The antibody Fv covered a mixed surface on its target, a restriction alleviation protein of the Lar family. The site comprised a helix near the C-terminus and the strands and loops around it, where acidic side chains lay among hydrophobic ones.

Target: MTTRRILLKPNDKIRPCPKCGQNTEFTIHSAQVAEDLCEVWAECKCGHEPDSGDRFEDVFGGVDDGNVQVALSCWNDAFASA

Starting Fv: VH: QVQLVQSGAEVKKPGSSVKVSCKASGGTFINSQVSWVRQAPGQGLEWMGWIFPLLDWTNYAQKFQGRVIITADESSNTAYMELNSLKSEDTAVYYCAKGGPRLVRGDPSPGFFVLDIWGQGTMVTVSS VL: DIVLTQTPLSLPVSLGDQASISCRSSQSLLNSRGRNTFHWYLQKPGQSPKLLIYKVSNRASGVPDRFSGSGSGTDFTLKISRVEAEDLGVYFCSQLDRNYPATFGAGTKLELK

All structures and outcomes were computed, with each effect inferred by comparing predicted interfaces, and nothing was measured. Numbering runs sequentially along each chain, and binder residues carry a VH or VL label.

In the starting model, CDR-H1 and CDR-H2 lay against the target helix around Q69, L72 and S73. CDR-H3 reached target F56 and V70, while VL met the loop around target F60. Each variant was compared with the baseline, the best design up to that point.

## Variant 1: VH 52 and 54

The binding call for VH F52->V + VH L54->F was a predicted loss. In CDR-H2, VH F52 had packed on target D65, G66 and Q69, and VH L54 on target I14, Q69, L72 and S73. The variant could not be placed with confidence. Valine may have left a gap, or phenylalanine may have crowded the helix.

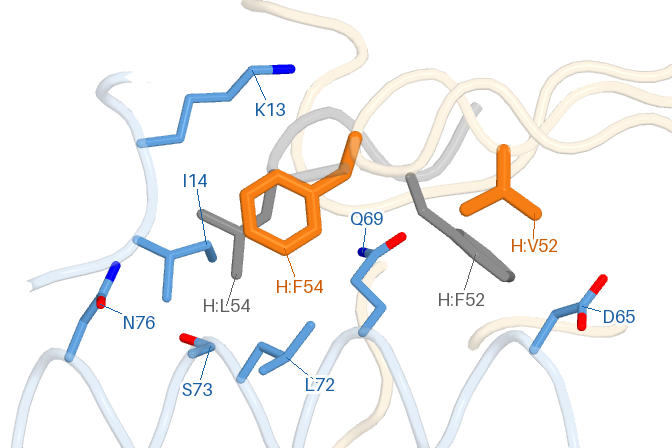
VH F52->V + VH L54->F near target I14, D65, Q69 and L72, with old side chains gray, new ones orange and target residues blue. The close-ups each come from a single predicted structure, whose polar contacts are dashed; some don't hold up in repeat predictions, and the text doesn't count them.

## Variant 2: VH 54 and VL 35

VH L54->K + VL R35->P was annotated as affinity-reducing in the prediction. Lysine put a charge where leucine had met the nonpolar target I14 and L72. Proline, in CDR-L1, could not reproduce the arginine's salt bridge to target D36. No reliable pose emerged, and either change could have been responsible.

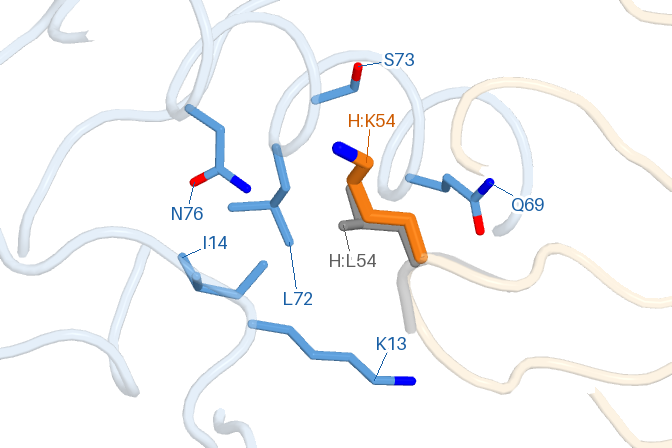
VH L54->K, laid onto the baseline pose, near target K13, I14 and L72.

## Variant 3: VH 31 and 105

The computed verdict on VH N31->Y + VH R105->T was reduced binding. VH N31 in CDR-H1 had hydrogen-bonded to target S73, while VH R105 in CDR-H3 had packed on target L37 and formed a salt bridge with target E57. The new binding mode was uncertain. Tyrosine may have been too bulky, and threonine lacked arginine's reach and charge.

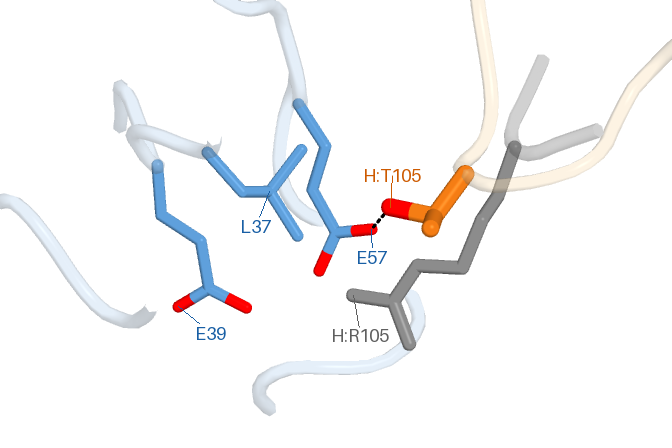
VH R105->T near target L37, E39 and E57.

## Variant 4: VH 59 and 112

For VH N59->L + VH F112->R, the predicted call was a loss. VH N59 in CDR-H2 had made no stable contact, whereas VH F112 in CDR-H3 had rested on target V70. The model found no dependable placement. A charge against that valine was the more obvious suspect, though an indirect effect of the leucine remained possible.

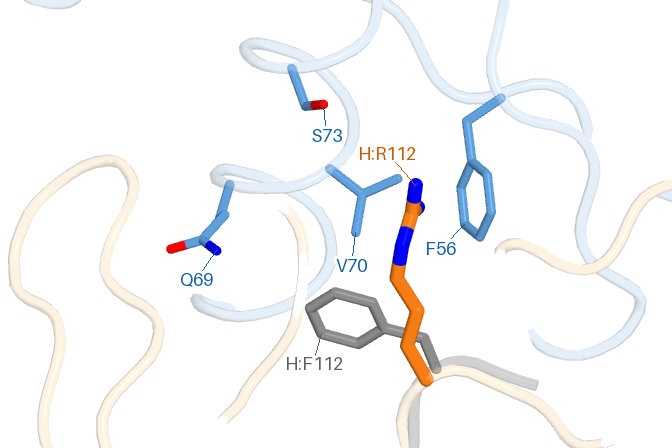
VH F112->R, overlaid on the baseline pose, near target F56, Q69 and V70.

## Variant 5: VH 52 and 55

The prediction marked VH F52->H + VH L55->N as affinity-reducing. VH F52 had covered the start of the target helix, and VH L55 had packed on target L8, Q69 and L72. Both replacements were more polar, which plausibly weakened this hydrophobic patch, although the pose was too uncertain to show how.

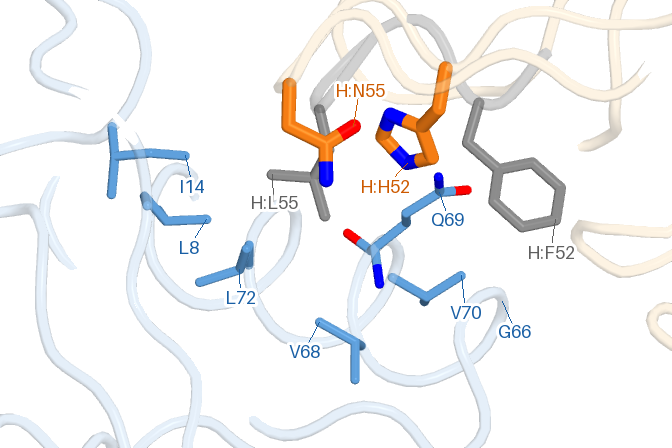
VH F52->H + VH L55->N near target L8, G66, Q69 and L72.

## Variant 6: VH 102 and 105

The verdict on VH R102->F + VH R105->Y was weaker predicted binding. VH R102 had packed on target F56 and C74 and paired with target D77, and VH R105 had paired with target E57. No trustworthy complex resulted. Aromatic rings can pack but cannot form salt bridges, so CDR-H3 may have lost its charge match to this acidic surface.

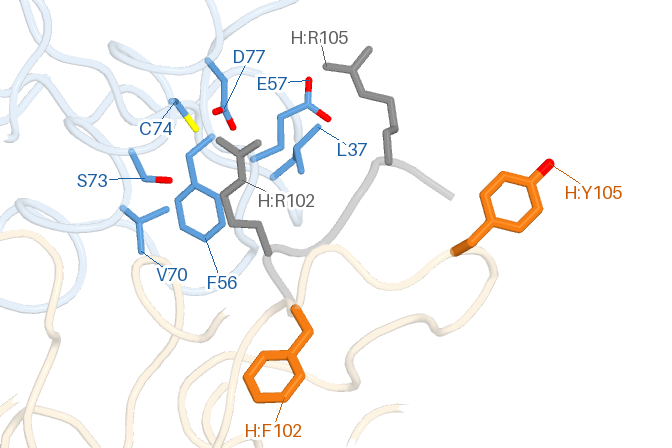
VH R102->F + VH R105->Y, superimposed on the baseline pose, near target F56, E57 and D77.

## Variant 7: VH 54 and 112

The modelled binding call for VH L54->Q + VH F112->Y was a loss. Glutamine brought an amide to the leucine's site by target I14 and L72, and tyrosine added a hydroxyl to the ring on target V70. The variant had no well-defined pose. Burying either polar group without a hydrogen-bonding partner could have been costly.

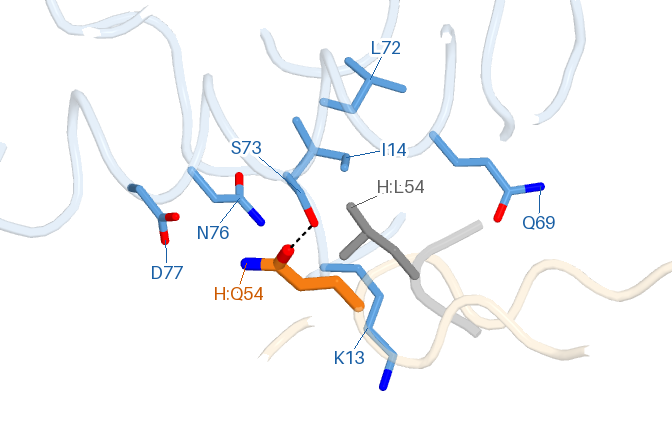
VH L54->Q near target I14, Q69, L72 and S73.

## Variant 8: VH 57 and 109

VH W57->E + VH S109->R was annotated as strongly affinity-enhancing in the model. VH W57 in CDR-H2 had packed on target D65 and V68, and the glutamate instead hydrogen-bonded to target Q69. VH 109 in CDR-H3 made no lasting contact as either serine or arginine.

Elsewhere, VH Q33 also bonded to target Q69, and VH N31 gained hydrogen bonds to target S73 and D77. VH F52 left target D65 and G66, and VH L54 left target S73. The loops seemed to have resettled, exchanging some packing for hydrogen bonds along the helix. The mutations were not tested separately, and both entered the baseline.

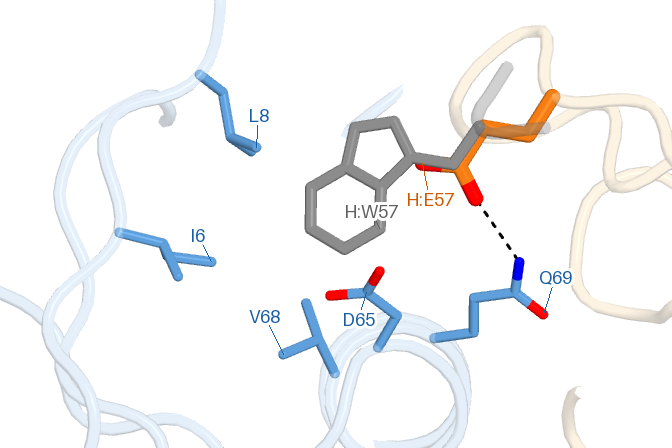
VH W57->E near target D65, V68 and Q69.

## Variant 9: VH 112 and VL 31

The computed verdict on VH F112->D + VL N31->Q was sharply reduced binding. VH F112 now packed on target F56, Q69 and V70, but aspartate only grazed target F56 and V70. Glutamine in CDR-L1 lost the asparagine's contact with target F60.

VH L103 also came off target F56 and VH F113 off target G66. New CDR-L3 contacts with target G66 and V70 evidently did not compensate. A short acid was probably a poor substitute for a ring in this hydrophobic site.

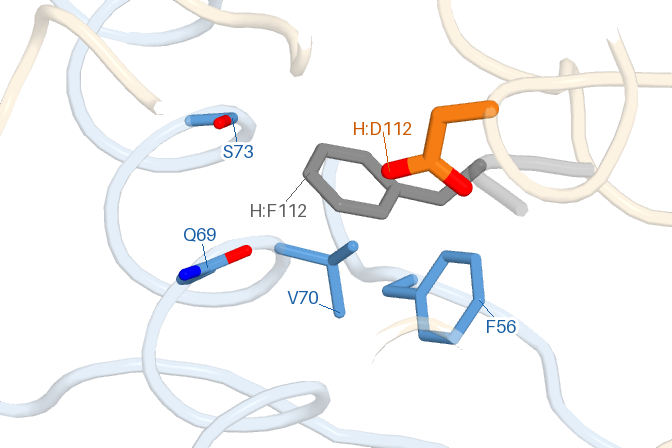
VH F112->D near target F56, Q69, V70 and S73.

## Variant 10: VH 50 and VL 98

The call for VH W50->N + VL R98->I was a large predicted loss of binding. VH W50 had only brushed target Q69. VL R98 in CDR-L3 had formed a salt bridge with target D58, hydrogen-bonded to target N67 and packed on target F60. The variant could not be positioned reliably. Isoleucine could make neither polar interaction, and removing the tryptophan may also have unsettled CDR-H2.

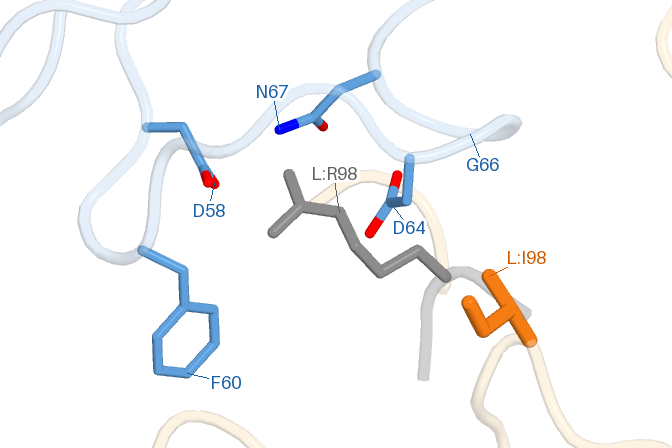
VL R98->I near target D58, F60, D64 and N67.

## Variant 11: VH 53 and VL 35

The computed annotation for VH P53->A + VL R35->K was affinity-enhancing. Alanine kept the proline's backbone hydrogen bond to target K13. VL R35 had bonded to the backbone of target E35 and packed on target D36 and V59, whereas lysine made only light contact with the latter two. VL R33 also lost its packing on target G61.

These contacts did not explain the gain, though alanine may have let CDR-H2 relax. Both mutations were carried forward.

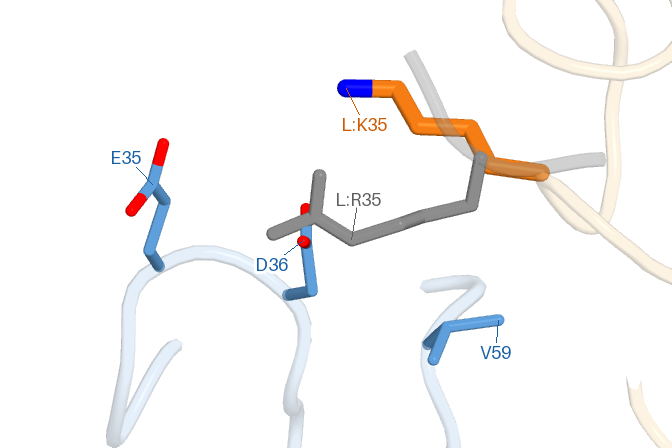
VL R35->K near target E35, D36 and V59.

## Variant 12: VH 53 and 56

The verdict on VH A53->R + VH D56->G was much weaker predicted binding. Both residues had held target K13, VH A53 through its backbone and VH D56 through a salt bridge. No credible pose was obtained. Removing an acid and adding a base beside that lysine probably turned attraction into repulsion.

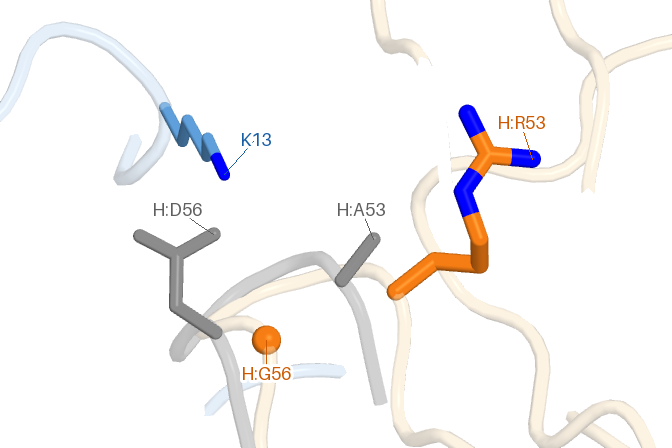
VH A53->R + VH D56->G, laid onto the baseline pose, near target K13.

## Variant 13: VH 103 and 113

The modelled call for VH L103->Y + VH F113->R, both in CDR-H3, was a loss of binding. Tyrosine kept the leucine's packing on target F56 and E57. VH F113 had lain on target G66 and V70, but arginine found no consistent partner, and VL R98 lost its bonds to target D58 and N67. This pointed toward the missing ring, since a helical glycine exposes a surface well suited to a flat side chain.

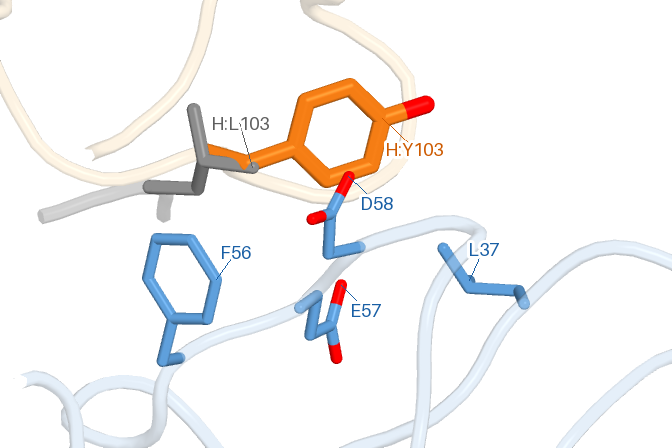
VH L103->Y near target L37, F56, E57 and D58.

## Variant 14: VH 55 and 113

VH L55->W + VH F113->R was annotated as strongly affinity-reducing in the prediction. VH L55 had fitted against target L8 and L72, and the ring on target G66 and V70 was again removed. This time the pose itself was in doubt. The larger drop than in variant 13 suggested that tryptophan was too big for the leucine's site, although neither variant isolated a mutation.

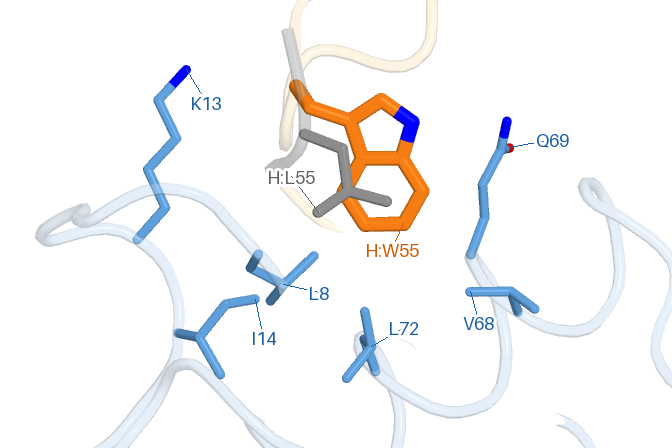
VH L55->W near target L8, I14 and L72.

## Variant 15: VH 54 and 55

The computed verdict on VH L54->I + VH L55->N was greatly reduced binding. VH L54 had packed on target K13, I14, L72 and N76, and VH L55 on target L8 and L72. The model could not settle on a complex. Isoleucine changed the branching and asparagine added polarity, so the shared grip on target L72 may have failed through shape, chemistry or both.

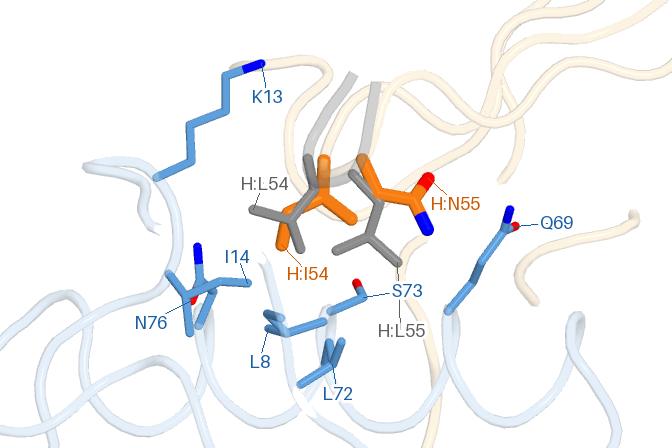
VH L54->I + VH L55->N, overlaid on the baseline pose, near target L8, I14 and L72.

## Variant 16: VH 57 and 101

The binding call for VH E57->H + VH P101->L was a large predicted loss. VH E57 had hydrogen-bonded to target Q69, while VH P101 had no stable contact. The variant's placement was unreliable. Histidine may have missed the hydrogen bond, or losing proline may have loosened CDR-H3.

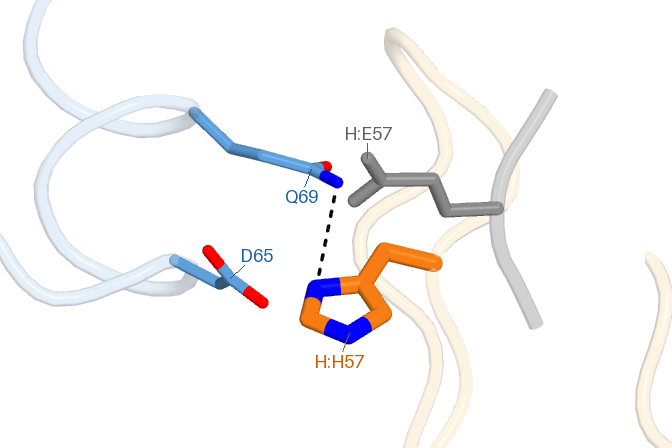
VH E57->H near target D65 and Q69.

## Variant 17: VH 29 and 33

The modelled annotation for VH F29->L + VH Q33->N, both in CDR-H1, was affinity-enhancing. Neither residue at VH 29 made steady contact, and the shorter asparagine kept the hydrogen bond to target Q69.

VL K55, D97 and R98 gained packing on target V59, F60 and G66, respectively. VH E74 lost its salt bridge to target K13, and VH F113 left target V70. The gain may have come from a small shift of the whole Fv, and both mutations joined the baseline.

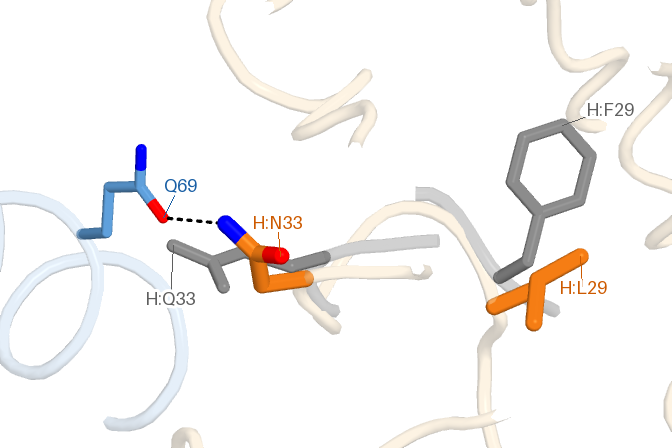
VH F29->L + VH Q33->N near target Q69.

## Variant 18: VL 31 and 55

The verdict on VL N31->W + VL K55->R was essentially unchanged predicted binding. Tryptophan packed on target F60, as asparagine had. Arginine in CDR-L2 kept the lysine's packing on target V59 but not its salt bridge to target D58. VL S32 and K35 gained contacts with target F60 while VL R98 lost its own. The changes appeared to balance, and the baseline was retained.

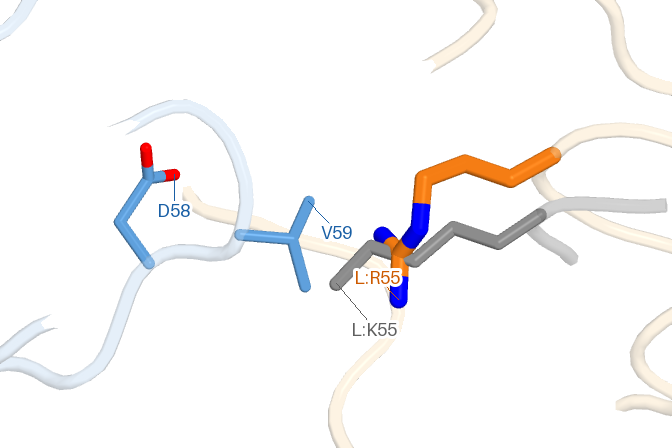
VL K55->R near target D58 and V59.

## The resulting design

Variant 17 was the best overall, with a confidently modelled interface and much better predicted binding than the start. It carried VH F29->L + VH Q33->N + VH P53->A + VH W57->E + VH S109->R + VL R35->K.

Final Fv: VH: QVQLVQSGAEVKKPGSSVKVSCKASGGTLINSNVSWVRQAPGQGLEWMGWIFALLDETNYAQKFQGRVIITADESSNTAYMELNSLKSEDTAVYYCAKGGPRLVRGDPRPGFFVLDIWGQGTMVTVSS VL: DIVLTQTPLSLPVSLGDQASISCRSSQSLLNSRGKNTFHWYLQKPGQSPKLLIYKVSNRASGVPDRFSGSGSGTDFTLKISRVEAEDLGVYFCSQLDRNYPATFGAGTKLELK

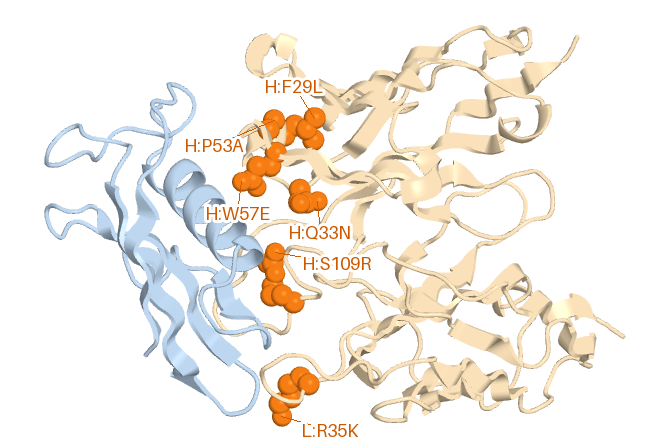
The final complex, with the target pale blue, the binder pale orange and side chains that differ from the start as orange spheres.

Because mutations came in pairs, preferences at single positions remained inferences. The predictions favored a hydrophobic core: leucines at VH 54 and 55 against target L8, I14 and L72, and phenylalanines at VH 52, 112 and 113 along the helix and beside target F56. Every variant that altered one of these fared worse.

Around that core, they favored hydrogen-bonding side chains, with VH N33 and E57 on target Q69 and VH N31 on target N76 and D77. They also favored matched charges: VH D56 at target K13, VH R102 at target D54 and D77, and VL K35, K55 and R98 at target D36, D58 and D64, respectively. VL 31 appeared to have room for a larger side chain.

On these predictions, the changes to avoid were polar, charged or reshaped side chains in the core, a positive charge beside target K13, and removal of the arginines facing the target's acidic surface.